The target is the Antitoxin Xre/MbcA/ParS-like toxin-binding domain-containing protein from Cytophagales.

Target sequence: MNSYLYKLVVNQQHQANQLTMQVSIPQIMTALGGDSVVKRRVETTFDLIDLVNEGLPMQSVKFLQDNLGFSNRLMSHLLAISESTYQRRIRAKSSLTKDETEKVISLSELYAKGIDILGSPEKFHYWLDSPNYALGNRKPIDLLNSTVGRQEAMEILFRIQYGIYS

Starting nanobody, numbered sequentially along the chain: EVQLLESGGGEVQPGGSLRLSCAASGFTVSKAQVSWYRQAPGKQREWVSVIVPSGNTFYAESVKGRFTISRDNAKNTLYLQMSSLRAEDTAVYYCAKYVIDESSVYYYWGQGTLVTVKP

The two are predicted to dock like this:
């Protein structure tokens, strides 16, 4: 009974909030190293689509990795490449594939919203590492290796922002 | 090897100021999240402040407006400028670096420096 009513309230709140919420392109680009790292102008959703089709430079990925505090092992796992491939691409300053770029943009969105909603990297980090009741006691960090998982983690952040749960 | 060495602690009157330093080696301060923590006698260690690679800074609510975290990349050193000190700020202050690997967080700690604010 409480779970059904909770789901109903959360779904209605979430749907209304999604209609009014947008991912901040400036916050995404700041997380990726800004204009000094990404040499094209990215101001609109269409610019972001073009960036995905071109592929992000590995320097942006490294900047995000450093902001997140993630090891090479974790970062390469989230990109679905081997750690040796990840390190080689960093040294070669290569560009990501389209699929890899989409994963990195998704992670940068999560980072930017996590910091904004939770208030600090320390609180975001604790949240990532804490078993979450709404996730069946999974840690949010364990969900980041898939699009669905990153979306679920983002959904929890939105619910926290509107005072439904942590 | 990652090493962190805090200094600059001491005794101060209420309302006074101190600057703490953390000399880092084995990693580049500007490429890591580097934090200050503190532990008062009989209490758990608590987070105080962090600076991230982008240069953004964040503070625990109890110290906002009184403490300023900064770094000097040429010296690979982290600082905490503390002002308007209160008795409840008395603690051992630690700098820390962490990395998240898989589902685990690993911390590197310094030995700490004692700050005493006299009542």
């Amino acid at each position: 009974m409480n779970s059904y009513l909770y789901k109903l309230v959360v779904n209605q709140q979430h749907q209304a909030n999604q209609l009014t919420m947008q991912v901040s392109i400036p916050q995404i680009m700041t997380a990726l190293g800004g204009d000094s790292v990404v040499k094209r102008r990215v101001e609109t959703t269409f610019d972001l689509i073009d960036l995905v089709n071109e592929g992000l430079p590995m320097q942006s990925v490294k900047f995000l990795q450093d902001n997140l505090g993630f090891s090479n092992r974790l970062m390469s796992h989230l990109l679905a490449i081997s750690e040796s491939t990840y390190q080689r691409r960093i040294r070669a300053k290569s560009s990501l594939t389209k699929d890899e770029t989409e994963k990195v943009i998704s992670l940068s969105e999560l980072y930017a919203k996590g910091i904004d909603i939770l208030g600090s990297p320390e609180k975001f980090h604790y949240w990532l590492d804490s078993p979450n009741y709404a996730l069946g006691n999974r840690k949010p960090i364990d969900l980041l290796n898939s699009t669905v998982g990153r979306q679920e983690a983002m959904e929890i952040l939105f619910r926290i922002q509107y005072g439904i749960y942590s | 090897e990652v090493q962190l060495l805090e200094s600059g602690g001491g005794e101060v009157q209420p309302g006074g100021s101190l600057r703490l330093s953390c000399a880092a080696s084995g990693f580049t301060v500007s490429k890591a999240q580097v934090s200050w923590y503190r532990q008062a006698p009989g209490k758990q260690r608590e987070w105080v402040s962090v600076i991230v690679p982008s240069g953004n800074t964040f503070y625990a609510e109890s110290v906002k407006g009184r403490f300023t975290i900064s770094r000097d990349n040429a010296k690979n050193t982290l600082y905490l400028q503390m002002s308007s000190l209160r008795a409840e700020d008395t603690a051992v202050y630690y700098c820390a670096k962490y990395v998240i690997d898989e589902s685990s967080v690993y911390y590197y700690w310094g030995q700490g420096t004692l700050v005493t604010v006299k009542p």

Nothing here is measured; every structure and outcome is a computed prediction.

Is binding to the target diminished in the Y107I candidate? Yes, predicted binding is greatly diminished relative to the starting baseline. The binder's Y107, in CDR3, only grazes target E122 and H125, yet with isoleucine no reliable complex emerges. Such light contacts do not explain the loss.

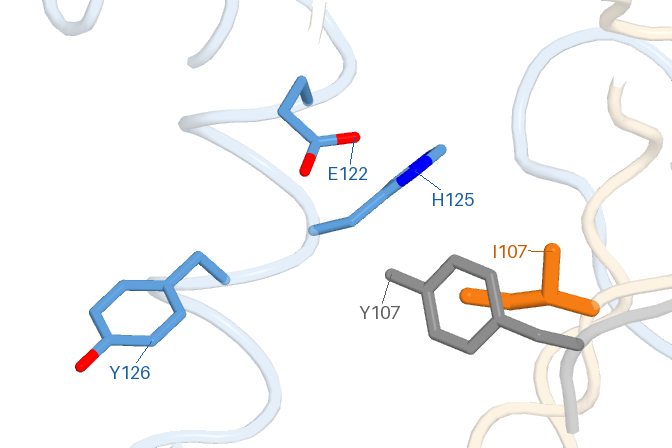
Y107I beside target E122, H125 and Y126, with the old side chain gray, the new one orange and target residues blue. Only one of the repeated predictions is pictured each time, with dashes for its possible hydrogen bonds; only those that persist from model to model count as bonds in the text.

Does S54E make the association less stable? Yes, much less stable in the prediction. Serine in CDR2 rests against target F63, whereas the glutamate candidate cannot be placed with confidence. A longer, charged side chain probably fits poorly against that aromatic ring.

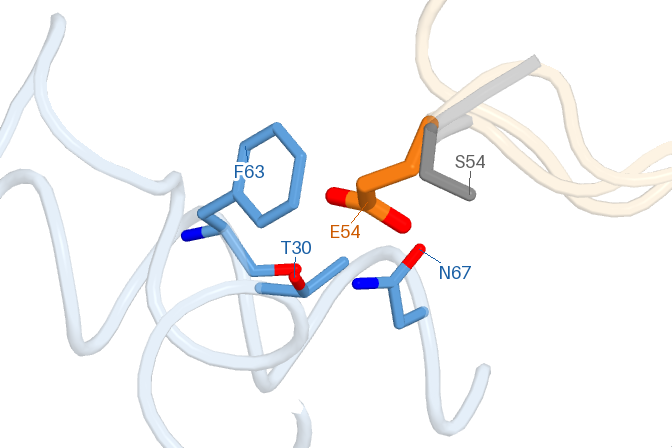
S54E overlaid on the baseline pose, near target T30, F63 and N67.

Does F58S make this binder stickier? No, it is predicted to be far less sticky. The CDR2 phenylalanine covers target I115, S120 and P121, and serine leaves the binding mode uncertain. It is likely too small and polar for this largely nonpolar patch.

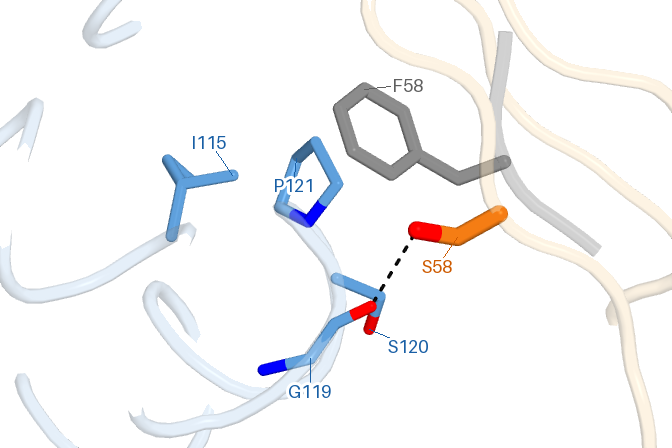
F58S with target I115, G119, S120 and P121.

What is the binding consequence of F58I? Sharply reduced binding is predicted. Isoleucine is hydrophobic, but no dependable arrangement replaces the ring's contacts with target I115, S120 and P121. This suggests that aromatic shape or reach matters too.

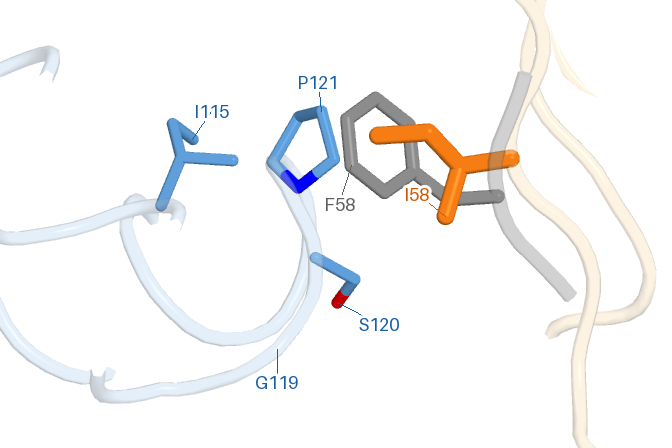
F58I with target I115, G119, S120 and P121.

Which word fits binding with K31Y, stronger or weaker? Weaker, by a wide predicted margin. The CDR1 lysine only brushes target D66, and the tyrosine candidate has no convincing docked position. Lost charge or added bulk could be responsible.

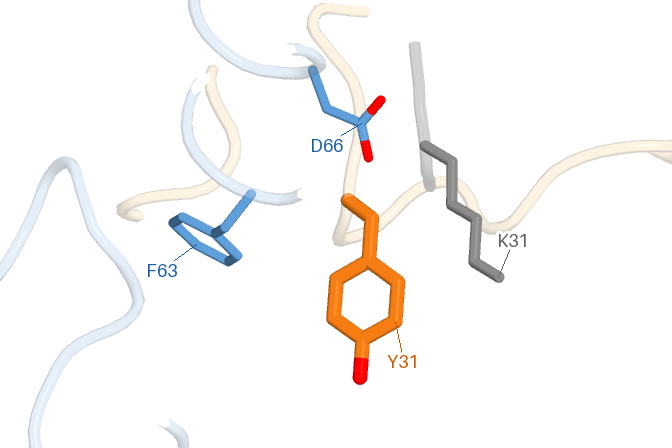
K31Y near target F63 and D66.

What does E102L do to the interaction? It tightens the modelled interaction, and this candidate becomes the baseline. The CDR3 glutamate forms a salt bridge with target R73, while leucine lies against target R73, L74 and H77. Broader packing on this helix seems to outweigh losing both the bridge and a hydrogen bond from the binder's S103 backbone to target K139.

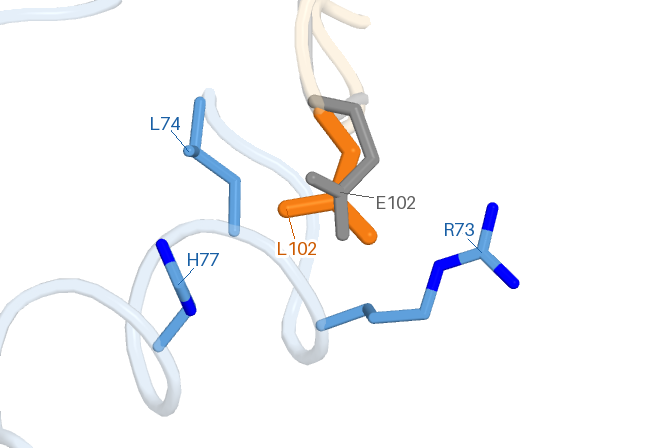
E102L with target R73, L74 and H77.

Is binding diminished in the D101N candidate? Yes, predicted binding falls. In the new baseline, D101 of CDR3 packs against and hydrogen bonds to target S71, and pairs with target R73. Neutral asparagine keeps only the hydrogen bond, suggesting that the charge matters, although binder S54 also loses contact with target F63.

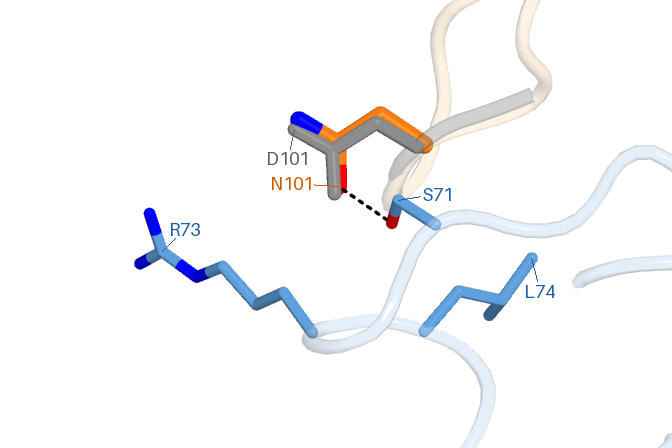
D101N with target S71, R73 and L74.

Does V105I make the association less stable? No, computed stability is about the same, and valine stays. Isoleucine turns a glancing CDR3 contact with target D129 into firmer packing, but extra hydrocarbon beside a carboxylate apparently offers little.

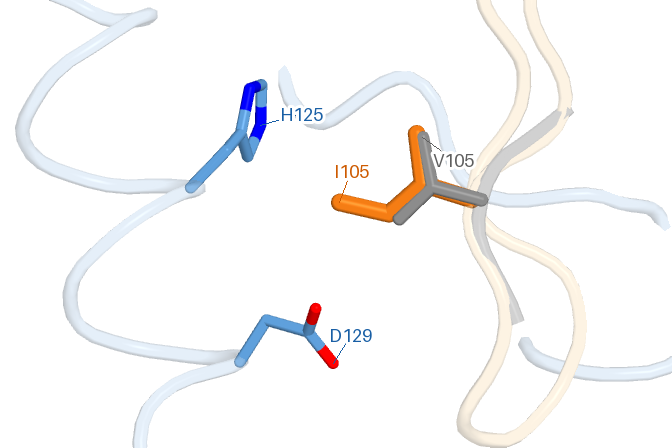
V105I near target H125 and D129.

Does V105Y make the binder stickier? No, it is modelled as less sticky. Tyrosine also sits more fully against target D129 than valine does, while binder S103 loses its hydrogen bond to target D142. The large ring may disturb the loop.

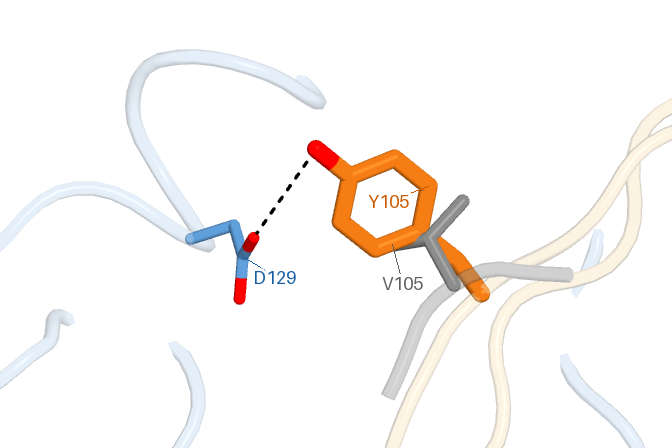
V105Y beside target D129.

How does I100P affect binding? Predicted binding is severely reduced. The CDR3 isoleucine makes backbone-to-backbone hydrogen bonds with target G69 and S71 and nestles against target F70, L74 and H125. With proline, no trustworthy complex is found. Proline lacks an amide hydrogen and restricts the backbone, so it probably disrupts both pairing and packing.

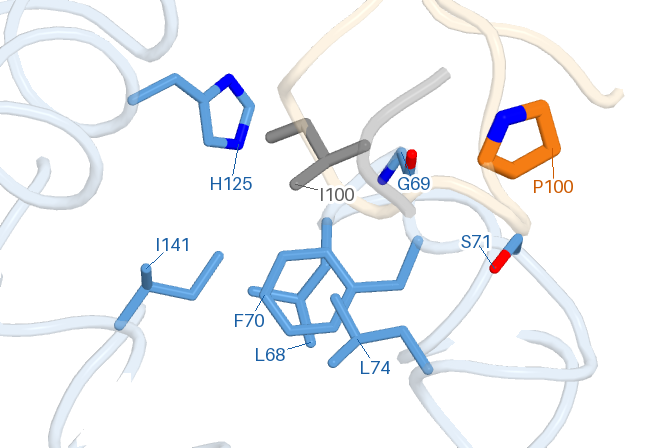
I100P overlaid on the baseline pose, among target residues including G69, F70, S71, L74 and H125.

Is binding with D101W stronger or weaker? Far weaker, according to the prediction. Aspartate engages target S71 and R73, whereas the tryptophan candidate has no well-defined placement. It removes the charge, as asparagine does, and its bulk may also crowd the site.

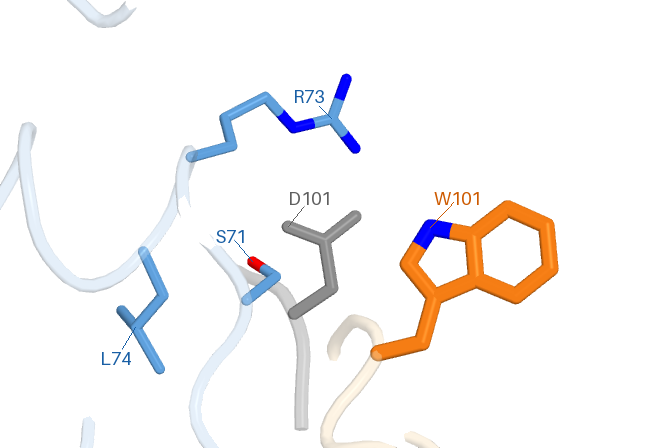
D101W overlaid on the baseline pose, near target S71, R73 and L74.

What does F58Y do to the interaction? Nothing notable; the predicted interaction holds, and the baseline keeps phenylalanine. Either ring covers target I115, S120 and P121, supporting the idea that this patch prefers an aromatic partner.

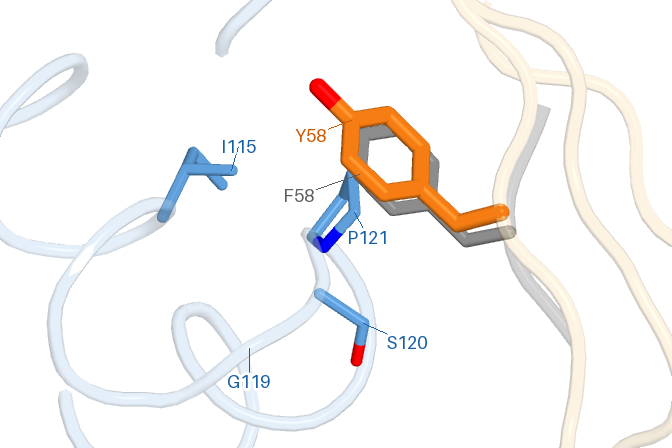
F58Y with target I115, G119, S120 and P121.

Is binding diminished when K31Y is made on the baseline carrying E102L? Yes, a large drop is again predicted. Lysine and tyrosine both merely skim target D66, but the binder's S54 backbone loses its hydrogen bond to target N67. An indirect effect on CDR2 is possible, though the contacts leave the size of the drop unexplained.

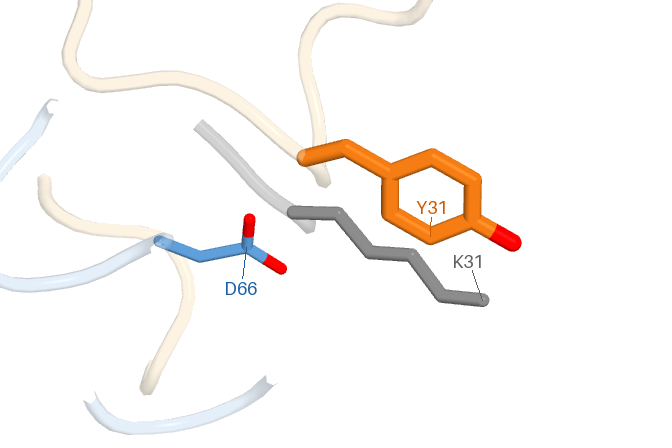
K31Y beside target D66.

Does V99I make the association less stable? No, expected stability hardly changes, and valine is retained. This CDR3 residue touches target S71, and isoleucine also reaches target F70, without evident benefit.

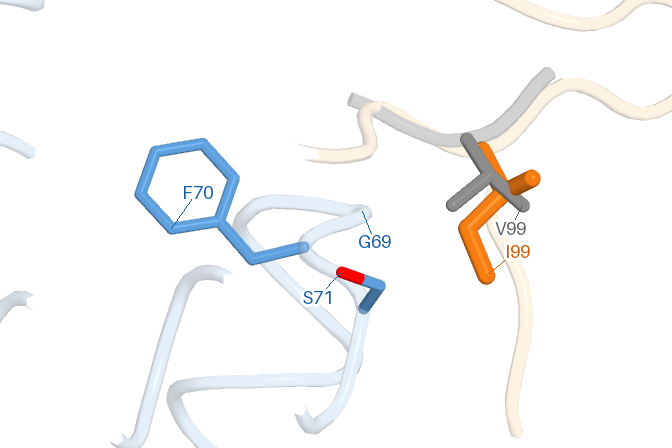
V99I with target G69, F70 and S71.

Does S104G make the binder stickier? Yes, it is predicted to be stickier, and the substitution joins E102L in the baseline. Neither residue makes lasting contact with the target, and binder S103 loses its hydrogen bond to target D142, so contacts do not explain the gain. Glycine may let CDR3 turn with less strain.

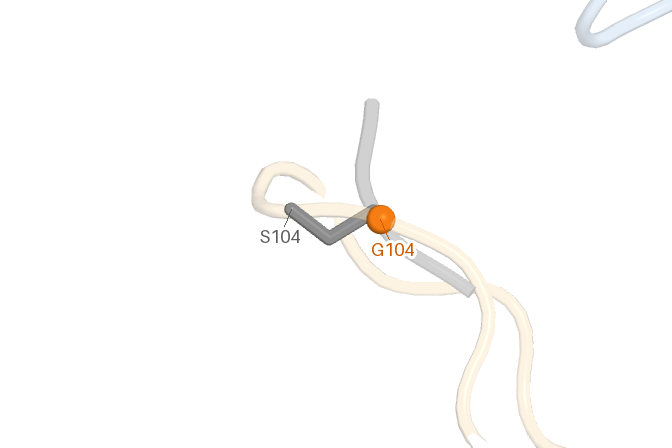
S104G, with no target residue close enough to be drawn.

What is the binding consequence of Q33P? Enhanced binding is predicted, and the substitution is kept. The CDR1 glutamine leans on target N67 and hydrogen bonds to its backbone, while proline sits against target G69 instead. Its compact ring may suit that target loop, or may stiffen CDR1 in a useful shape.

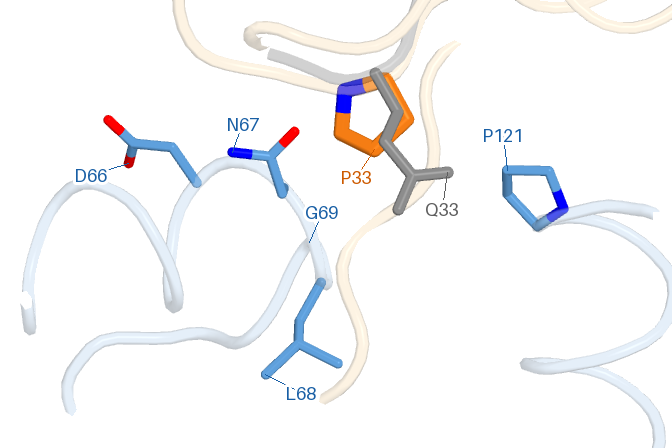
Q33P with target D66, N67, L68, G69 and P121.

The best candidate overall combines Q33P, E102L and S104G. Its interface is modelled with confidence, and its predicted binding is far better than the starting nanobody's.

Final sequence: EVQLLESGGGEVQPGGSLRLSCAASGFTVSKAPVSWYRQAPGKQREWVSVIVPSGNTFYAESVKGRFTISRDNAKNTLYLQMSSLRAEDTAVYYCAKYVIDLSGVYYYWGQGTLVTVKP

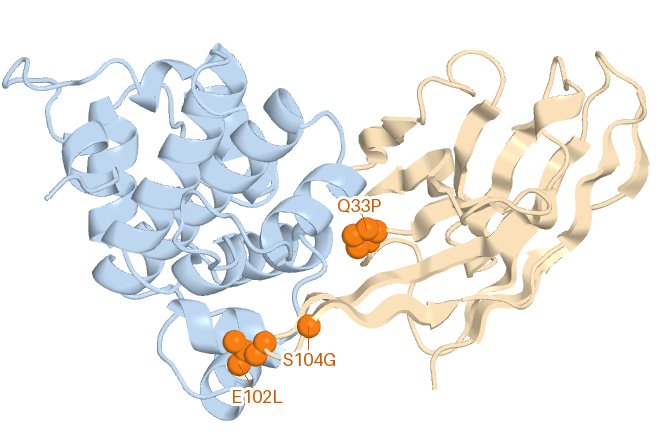
The final complex, with the target pale blue, the binder pale orange and the side chains that differ from the start as orange spheres.

For this target, the predictions favor a CDR3 anchored by I100, with a hydrophobic side chain and a backbone free to pair with target G69 and S71. Next to it they favor a small acidic residue at binder position 101, facing target S71 and R73, and leucine at 102 against target R73, L74 and H77. In CDR2 they favor an aromatic ring at 58 over target I115, S120 and P121, and a small serine at 54. Binder P33 and G104 help, possibly through loop shape, while K31 and Y107 are worth keeping despite their sparse contacts. The framework's Y37 and W47 meet target E122, though no candidate tests them.

The predictions argue against proline at binder position 100, loss of charge at 101, serine or isoleucine at 58, glutamate at 54, isoleucine at 107, and tyrosine at 31 or 105. Enlarging valine to isoleucine at 99 or 105 adds contact without a predicted gain.